Reviewing a nanobody against a Bradyrhizobium transposase

The starting design is a 116-residue nanobody that lies against a helical face of a Bradyrhizobium transposase, whose sequence here may be just one domain. All structures and binding outcomes below come from calculation, and none has been tested experimentally.

Target sequence: MTSRADKLGRIVSLVKLQLRLSEWQLAHLRQQEQTLQDEQAWLVGALNEGKPPVGSSSESIARRLTKTSVGARAVQERASRQLDQVRSENRRVKQLEEVAKAALADKRRDAEKRSLEEMTGIHPAVRDWTPRPASRNKT

Starting nanobody: EVKLVESGGGLVQPGGSLRLSCAASGSITRFLLMGWYRQTPGKQRDLVADITIDGITKYGDSVKGRFTISRDNTKNTVYLQMNSLKPEDTAVYYCYGITSSRIVYWGQGTQVTVSS

The two are predicted to dock like this:
């Protein structure tokens, strides 16, 4: 007998946790991307100056630059897809929060209506207030 | 199978402190994220705090600066230090963990009551 508001509240909590994990994964990918971009910039600088580090050749630096550039593009593509997922999940969370807020408000109003009905039904036989409106039509 | 077991709840005066613990038992499962939500009657669950497996924390706005979350990955255990407690912190506190398979586990909840 779980209410609709209770079910929606549990679903909202679940999708928020999924979003939190997706946000953490995005932050991890962005850090990887930045690291590879920094290495790429350093390697380009080493080639342009013609002064490779001790123990390195221009050919080995160029080979490493190619590998780093391929890796950077791959991480960048993953980060772009992960960002789209985060945005999509965030929109779903906001939509579900609005639906859950409405369901909770409905539950609160229903509880208030029942409480008021119980008070009027409990009153002793004082007939100053009676619900008049339903005619006693038979059909 | 995997069961999250909370401890450390109870009754405390305003301004007091409590420390909650939540340990995973039953199997060896790695949680990428562990933390707490809390719920007062008639309200939605609110994030209290969580912490990733690599130590990155997030806190709810109402608890920042008063609560500190930490975890011990070797014990699959998360801890919540709650200082400067207010009556508004009164709630059922639910532990949770989420795995790499994106499966979410919830504890049964522990009551925290802050009252004179």
């Amino acid at each position: 007998m779980t209410s609709r508001a209770d079910k929606l509240g549990r679903i909202v909590s679940l999708v928020k946790l999924q979003l939190r994990l997706s946000e953490w994964q995005l932050a991890h990918l962005r850090q990887q991307e930045q690291t590879l971009q920094d290495e790429q910039a350093w390697l380009v600088g080493a080639l342009n100056e013609g002064k490779p580090p001790v123990g390195s050749s221009s050919e080995s630096i160029a080979r490493r630059l190619t590998k780093t550039s391929v890796g950077a593009r791959a991480v960048q593509e993953r980060a772009s897809r992960q960002l789209d997922q985060v945005r999509s999940e965030n929109r779903r969370v906001k939509q579900l929060e609005e639906v859950a807020k409405a369901a909770l408000a409905d539950k609160r109003r229903d509880a208030e209506k029942r409480s008021l009905e119980e008070m009027t039904g409990i009153h002793p036989a004082v007939r100053d207030w009676t619900p008049r409106p339903a005619s006693r039509n038979k059909t | 199978e995997v069961k999250l077991v909370e401890s450390g709840g109870g009754l405390v005066q305003p301004g007091g402190s409590l420390r909650l613990s939540c340990a995973a038992s039953g199997s060896i499962t790695r949680f990428l994220l562990m933390g707490w939500y809390r719920q007062t009657p008639g309200k939605q669950r609110d994030l209290v705090a969580d912490i990733t497996i690599d130590g990155i924390t997030k806190y709810g706005d109402s608890v920042k600066g008063r609560f500190t979350i930490s975890r011990d990955n070797t014990k699959n255990t998360v801890y919540l230090q709650m200082n400067s407690l207010k009556p508004e912190d009164t709630a059922v506190y639910y532990c949770y963990g989420i795995t790499s398979s994106r499966i979410v586990y919830w504890g049964q909840g522990t009551q925290v009551t802050v009252s004179s």

Numbering is sequential along each chain, with no antibody scheme applied. The nanobody's CDR1 and CDR2 loops gather around target Arg20, Leu21 and Trp24. CDR3 runs along target Leu14, Leu17 and Leu21 and hydrogen-bonds to Gln18, Ser22 and Gln25, while framework Tyr37 and Trp106 also cover Leu17. Replacements are always in the nanobody, and each round is made from and compared with the current lead, initially this design.

Round 1 changes CDR2 Asp54 to Ser. The aspartate rests against target Trp24 and hydrogen-bonds to it. This replacement is predicted to be severely damaging, leaving no reliable binding position. Serine may be too short to accept a bond from the indole NH.

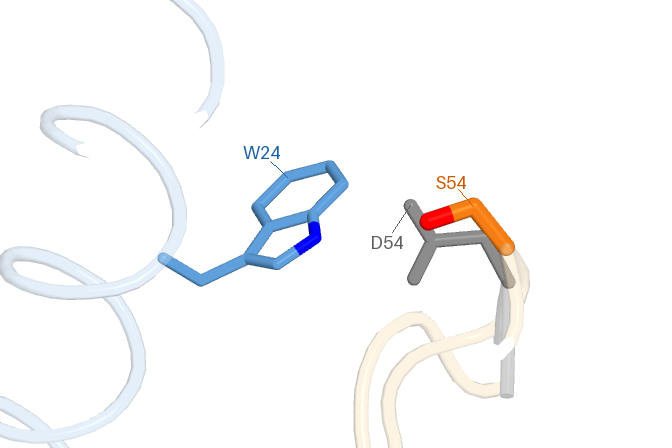
Asp54 to Ser near target Trp24, with the old side chain gray, the new one orange and target residues blue. Only one of the repeated predictions is pictured each time, with dashes for its possible hydrogen bonds; the text follows the consensus of the predictions, so the two can differ.

Round 2 combines Leu33 to Asn in CDR1 with Tyr96 to Phe in CDR3, where the old residues contact target Arg20 and Leu17, respectively. The pair ranks lower. Phe96 still meets Leu17, but Asn33 only grazes Arg20 and Leu21. Lost nonpolar cover around Arg20 is a plausible cause, though neither replacement is tested alone.

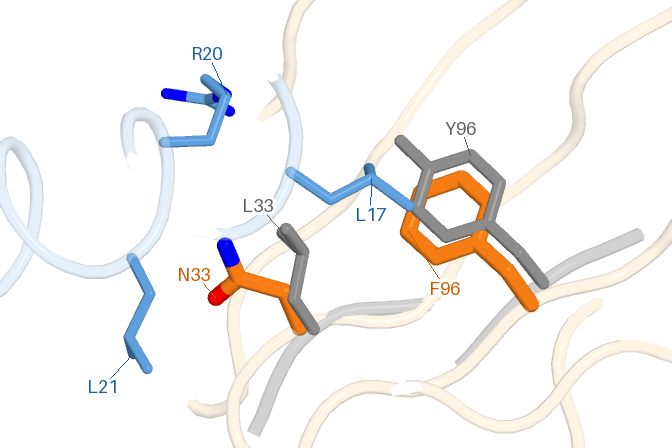
Leu33 to Asn and Tyr96 to Phe, with target Leu17, Arg20 and Leu21.

Round 3 tries Thr52 to Ile and Tyr96 to Ala. The CDR2 threonine touches target Trp24, and the tyrosine Leu17. Together they are predicted to be tolerated, with no real gain, and are not kept. Ile52 reaches both Arg20 and Trp24, and even Ala96 contacts Leu17, suggesting that a ring is optional there.

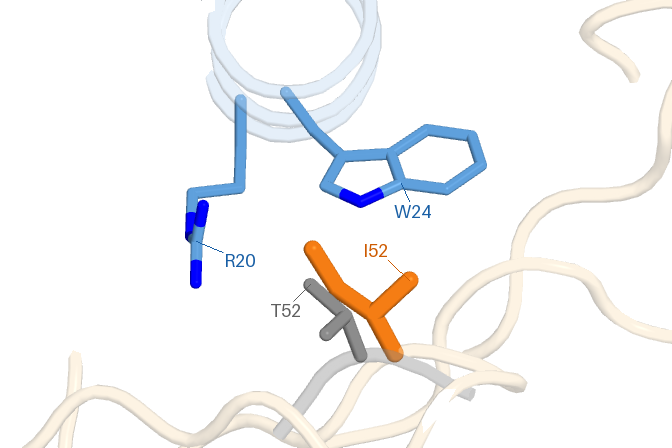
Thr52 to Ile beside target Arg20 and Trp24.

In round 4, CDR3 Arg102 to Trp replaces a residue that hydrogen-bonds to target Gln18, Ser22 and Gln25 and lies against Leu21. The variant ranks lower and cannot be placed with confidence. A rigid, bulky ring probably fits this largely polar patch poorly.

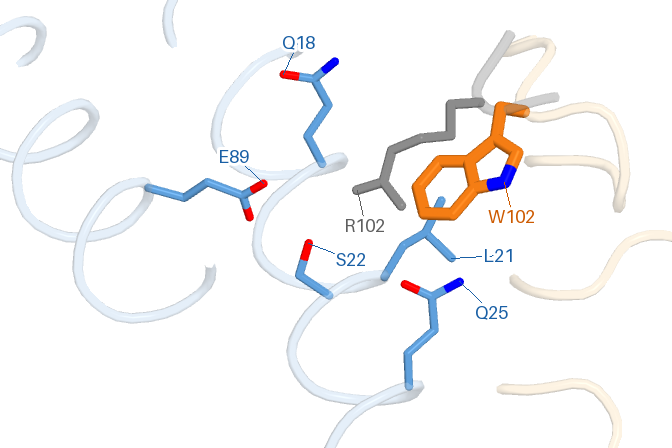
Arg102 to Trp amid target Gln18, Leu21, Ser22, Gln25 and Glu89.

Round 5 makes Leu33 to Asp and CDR2 Asp50 to Asn. Both old residues touch target Arg20, and Asp50 forms a salt bridge with it. The combination ranks far lower, with no dependable pose. Moving the negative charge may sacrifice both the bridge and the leucine's packing, but the two effects cannot be separated.

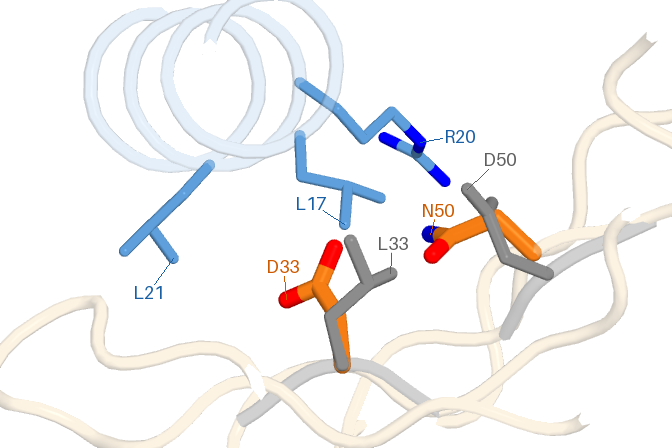
Leu33 to Asp and Asp50 to Asn, overlaid on the earlier pose near target Leu17, Arg20 and Leu21.

Round 6 pairs Thr52 to Ile with Ile56 to Ala. Thr52 sits on target Trp24, while Ile56, also in CDR2, only brushes Arg20 and Trp24. The pair is predicted to be highly damaging, and the docking becomes uncertain. Since Ile52 passes in round 3, suspicion falls on Ala56 or the combination, although the old isoleucine's faint contacts do not explain such a loss.

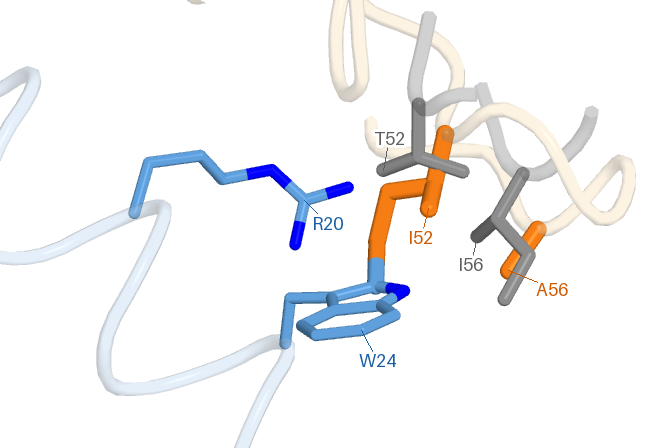
Thr52 to Ile and Ile56 to Ala, with target Arg20 and Trp24.

Round 7 is Lys58 to Arg, at a CDR2 position lying against target Arg20. It ranks higher and becomes the current lead. Arg58 keeps that contact despite the close like charges, and nanobody Arg102 gains a salt bridge to target Glu89. Flat guanidinium groups can stack, which might explain the gain. The bridge is less persuasive, because it also appears in rounds 2 and 3.

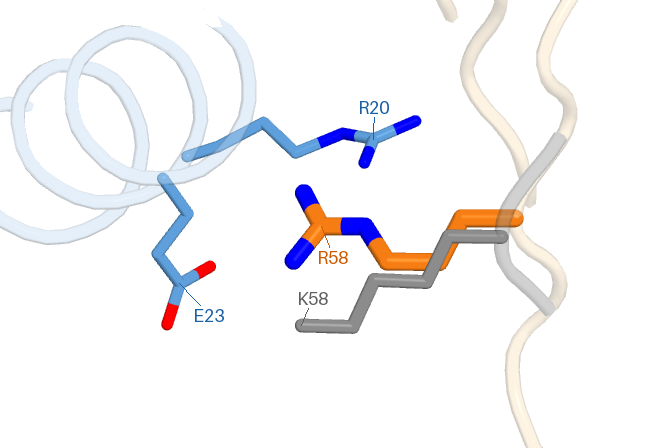
Lys58 to Arg near target Arg20 and Glu23.

Round 8 takes Arg58 to Val, removing the positive charge that presses against target Arg20. The result ranks lower. Valine still touches Arg20, but nanobody Ile56 loses a backbone hydrogen bond to it. Arginine's reach and shape apparently outweigh any repulsion.

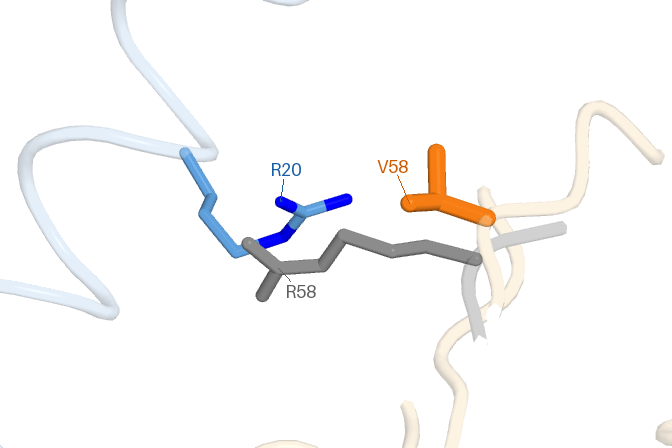
Arg58 to Val beside target Arg20.

Round 9 tests Arg58 to Trp at the same contact with target Arg20. This is predicted to be damaging. The ring meets Arg20 and some contacts form elsewhere, but nanobody Leu32 and Ile53 come away from target Trp24, and Asp54 loses its hydrogen bond there. The bulk seems to displace the neighboring loops.

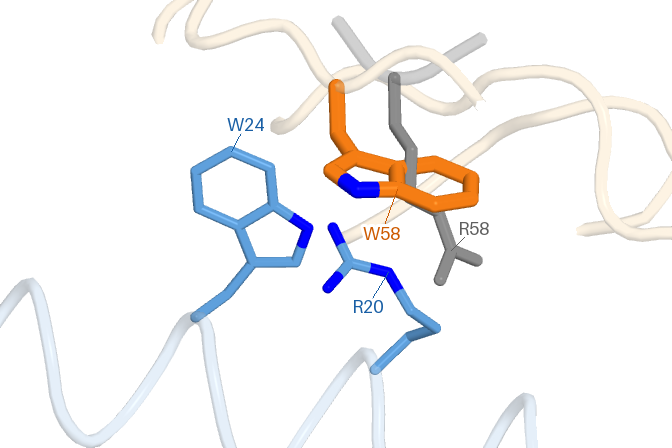
Arg58 to Trp with target Arg20 and Trp24.

In round 10, Ile53 to Leu and Asp54 to Met alter adjacent CDR2 residues that both touch target Trp24, the aspartate with a hydrogen bond. The design ranks much lower and finds no convincing pose. Losing the carboxylate would fit round 1, though Leu53 may contribute.

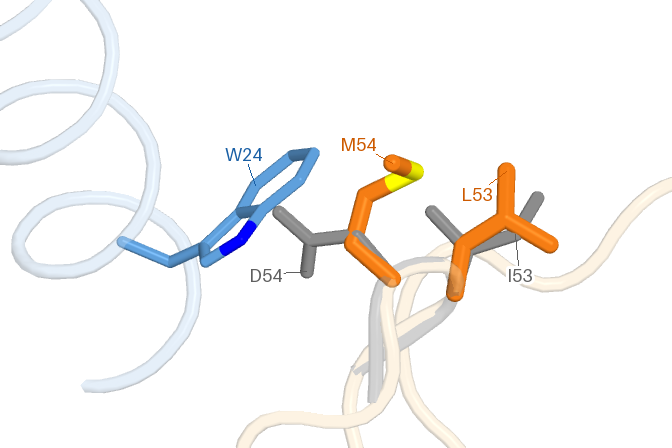
Ile53 to Leu and Asp54 to Met, overlaid on the earlier pose at target Trp24.

Round 11 changes Arg102 to Lys. In the current lead, the arginine bonds to target Gln18, Ser22 and Glu89 and leans on Leu21. The replacement is predicted to be neutral and is set aside. Lysine retains the backbone bond to Gln18, the Ser22 hydrogen bond and the Glu89 salt bridge, so it can probably do the same job with less packing.

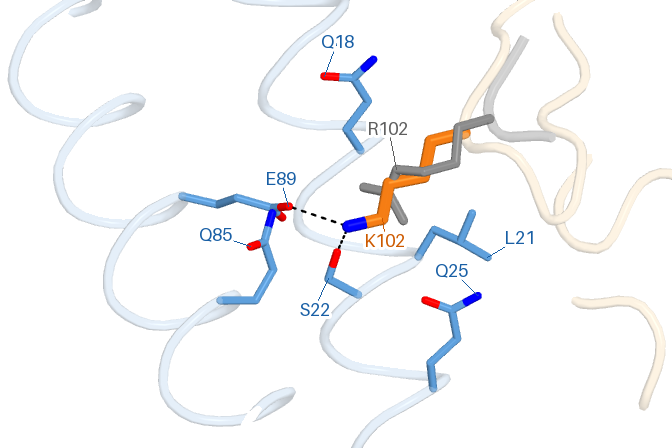
Arg102 to Lys among target Gln18, Leu21, Ser22, Gln25, Gln85 and Glu89.

Round 12 joins Asp54 to Trp with Arg102 to Gly, replacing partners of target Trp24 and of Gln18, Ser22 and Glu89, respectively. This ranks far lower, without a trustworthy placement. Polar side-chain bonds become impossible or unlikely at both ends of the site, and glycine may also loosen CDR3.

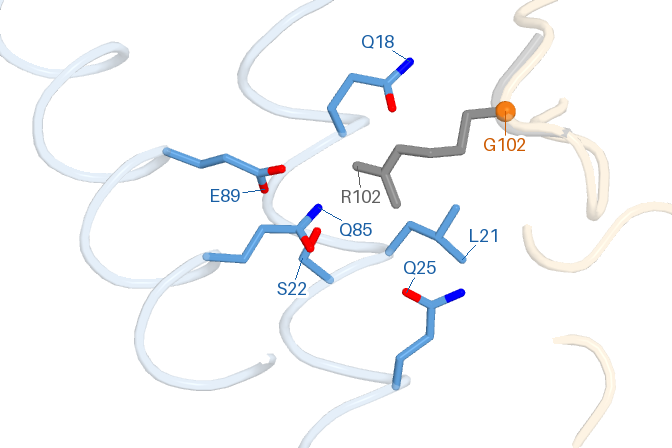
Arg102 to Gly, overlaid on the earlier pose near target Gln18, Ser22 and Glu89.

Round 13 introduces Asp54 to Leu and CDR3 Val104 to Pro. The aspartate bonds to target Trp24, and the valine contacts Leu14. The pair is predicted to be very damaging, and no clear binding mode emerges. Leucine cannot accept the hydrogen bond and proline could distort the backbone, so either may be responsible.

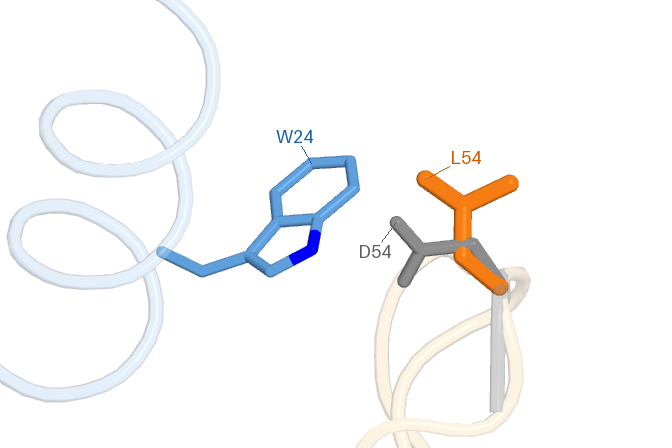
Asp54 to Leu, overlaid on the earlier pose at target Trp24.

Round 14 makes Ile56 to Asn and CDR3 Ile98 to Met. Ile56 bonds to target Arg20 through its backbone, and Ile98 touches Leu21. The pair is predicted to be advantageous and becomes the current lead. Asn56 adds a side-chain hydrogen bond to Arg20, while the longer, flexible Met98 spreads across Leu17, Gln18 and Leu21. Both plausibly help, but neither is isolated.

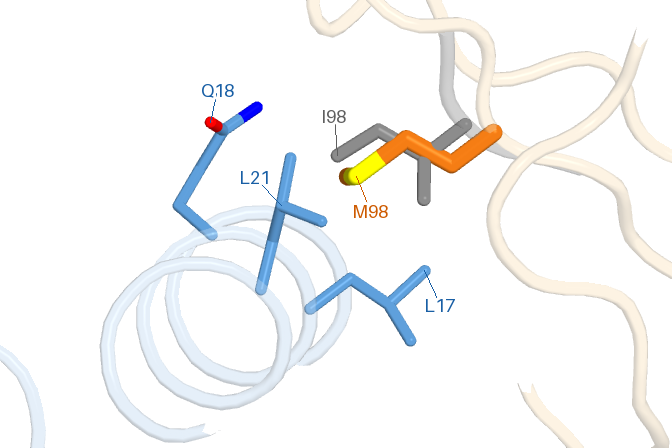
Ile98 to Met against target Leu17, Gln18 and Leu21.

Round 15 tries Asp50 to Lys and Thr57 to Val in CDR2. Asp50 holds the salt bridge to target Arg20, which Thr57 scarcely reaches. The variant ranks far lower and has no credible pose. Turning attraction into repulsion is the likelier cause, though Val57 is not cleared.

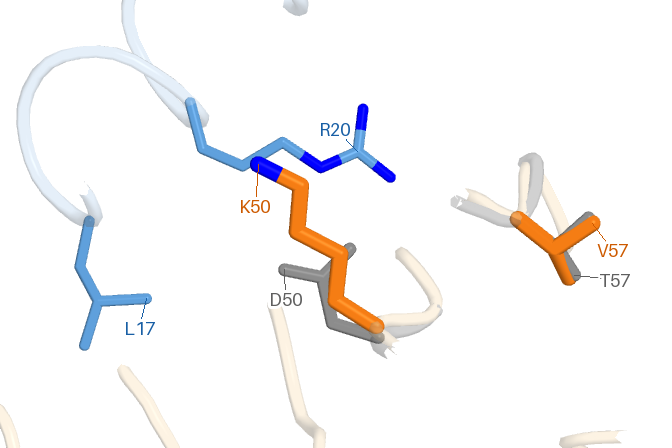
Asp50 to Lys and Thr57 to Val, overlaid on the earlier pose near target Leu17 and Arg20.

Round 16 combines Tyr96 to Ile with Arg102 to Thr. The tyrosine covers target Leu17, and the arginine now contacts Gln18, Leu21, Ser22 and Gln25. The pair is predicted to be tolerated, ranking about level, and is not adopted. Ile96 hardly meets Leu17 and Thr102 makes no lasting contact, but nanobody Ser101 gains a backbone bond to Gln18. Arginine's network therefore looks dispensable here, and round 4 may reflect bulk more than lost bonds.

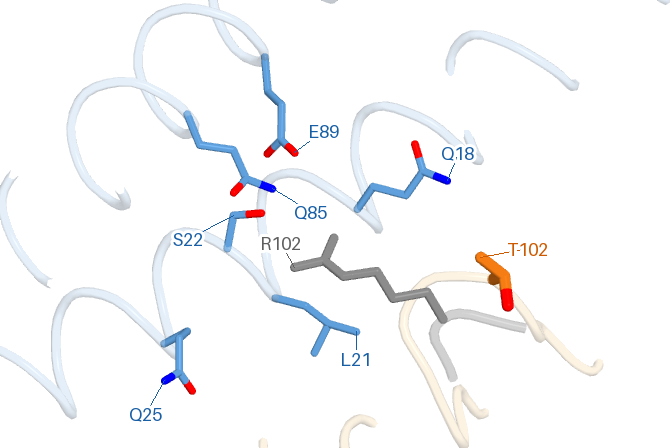
Arg102 to Thr near target Gln18, Leu21, Ser22 and Gln25.

Round 17 makes Arg102 to Lys and Val104 to Leu. Arg102 has the same partners around target Gln18, and Val104 touches Leu14 and Leu17. The pair ranks higher and is carried forward. Lys102 bonds to Gln18, Ser22 and Glu89, and Leu104 meets both leucines. Lysine alone is neutral in round 11, so fuller hydrophobic packing by Leu104 is the likelier source, although that test uses an earlier lead.

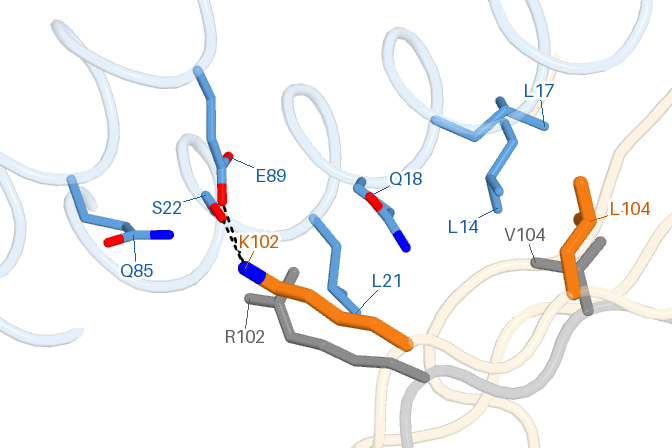
Arg102 to Lys and Val104 to Leu, with target Leu14, Leu17, Gln18, Ser22 and Glu89.

This last design is the best overall, carrying Asn56, Arg58, Met98, Lys102 and Leu104. It ranks far higher than the start, with moderate confidence in its predicted interface.

Final nanobody: EVKLVESGGGLVQPGGSLRLSCAASGSITRFLLMGWYRQTPGKQRDLVADITIDGNTRYGDSVKGRFTISRDNTKNTVYLQMNSLKPEDTAVYYCYGMTSSKILYWGQGTQVTVSS

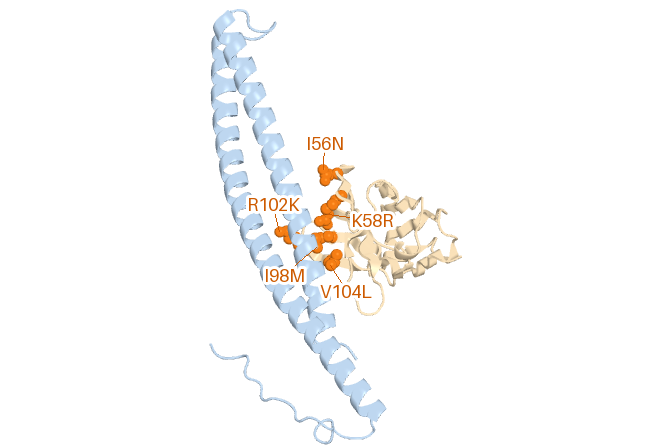
The final complex, with the target pale blue, the nanobody pale orange and side chains that differ from the start as orange spheres.

The predictions favor a binder that surrounds target Arg20 and Trp24. At Arg20, that means nanobody Asp50 for the salt bridge, Leu33 for nonpolar cover, Asn56 for hydrogen bonding and Arg58, which outranks lysine, valine and tryptophan. At Trp24, it means packing from Leu32, Thr52 and Ile53 plus the carboxylate of Asp54, which in the final model also bonds to target His28. Every variant lacking Asp50 or Asp54 ranks far lower, though only Asp54 is replaced on its own.

Along target Leu14, Leu17 and Leu21, the predictions favor flexible hydrophobic side chains such as nanobody Met98 and Leu104, backed by Tyr37 and Trp106. Position 96 appears permissive. Position 102 suits lysine or arginine facing target Gln18, Ser22 and Glu89, although neither seems essential. The models argue against tryptophan at 58 or 102 and, less certainly because these come in pairs, against polar residues at 33, alanine at 56 and proline at 104.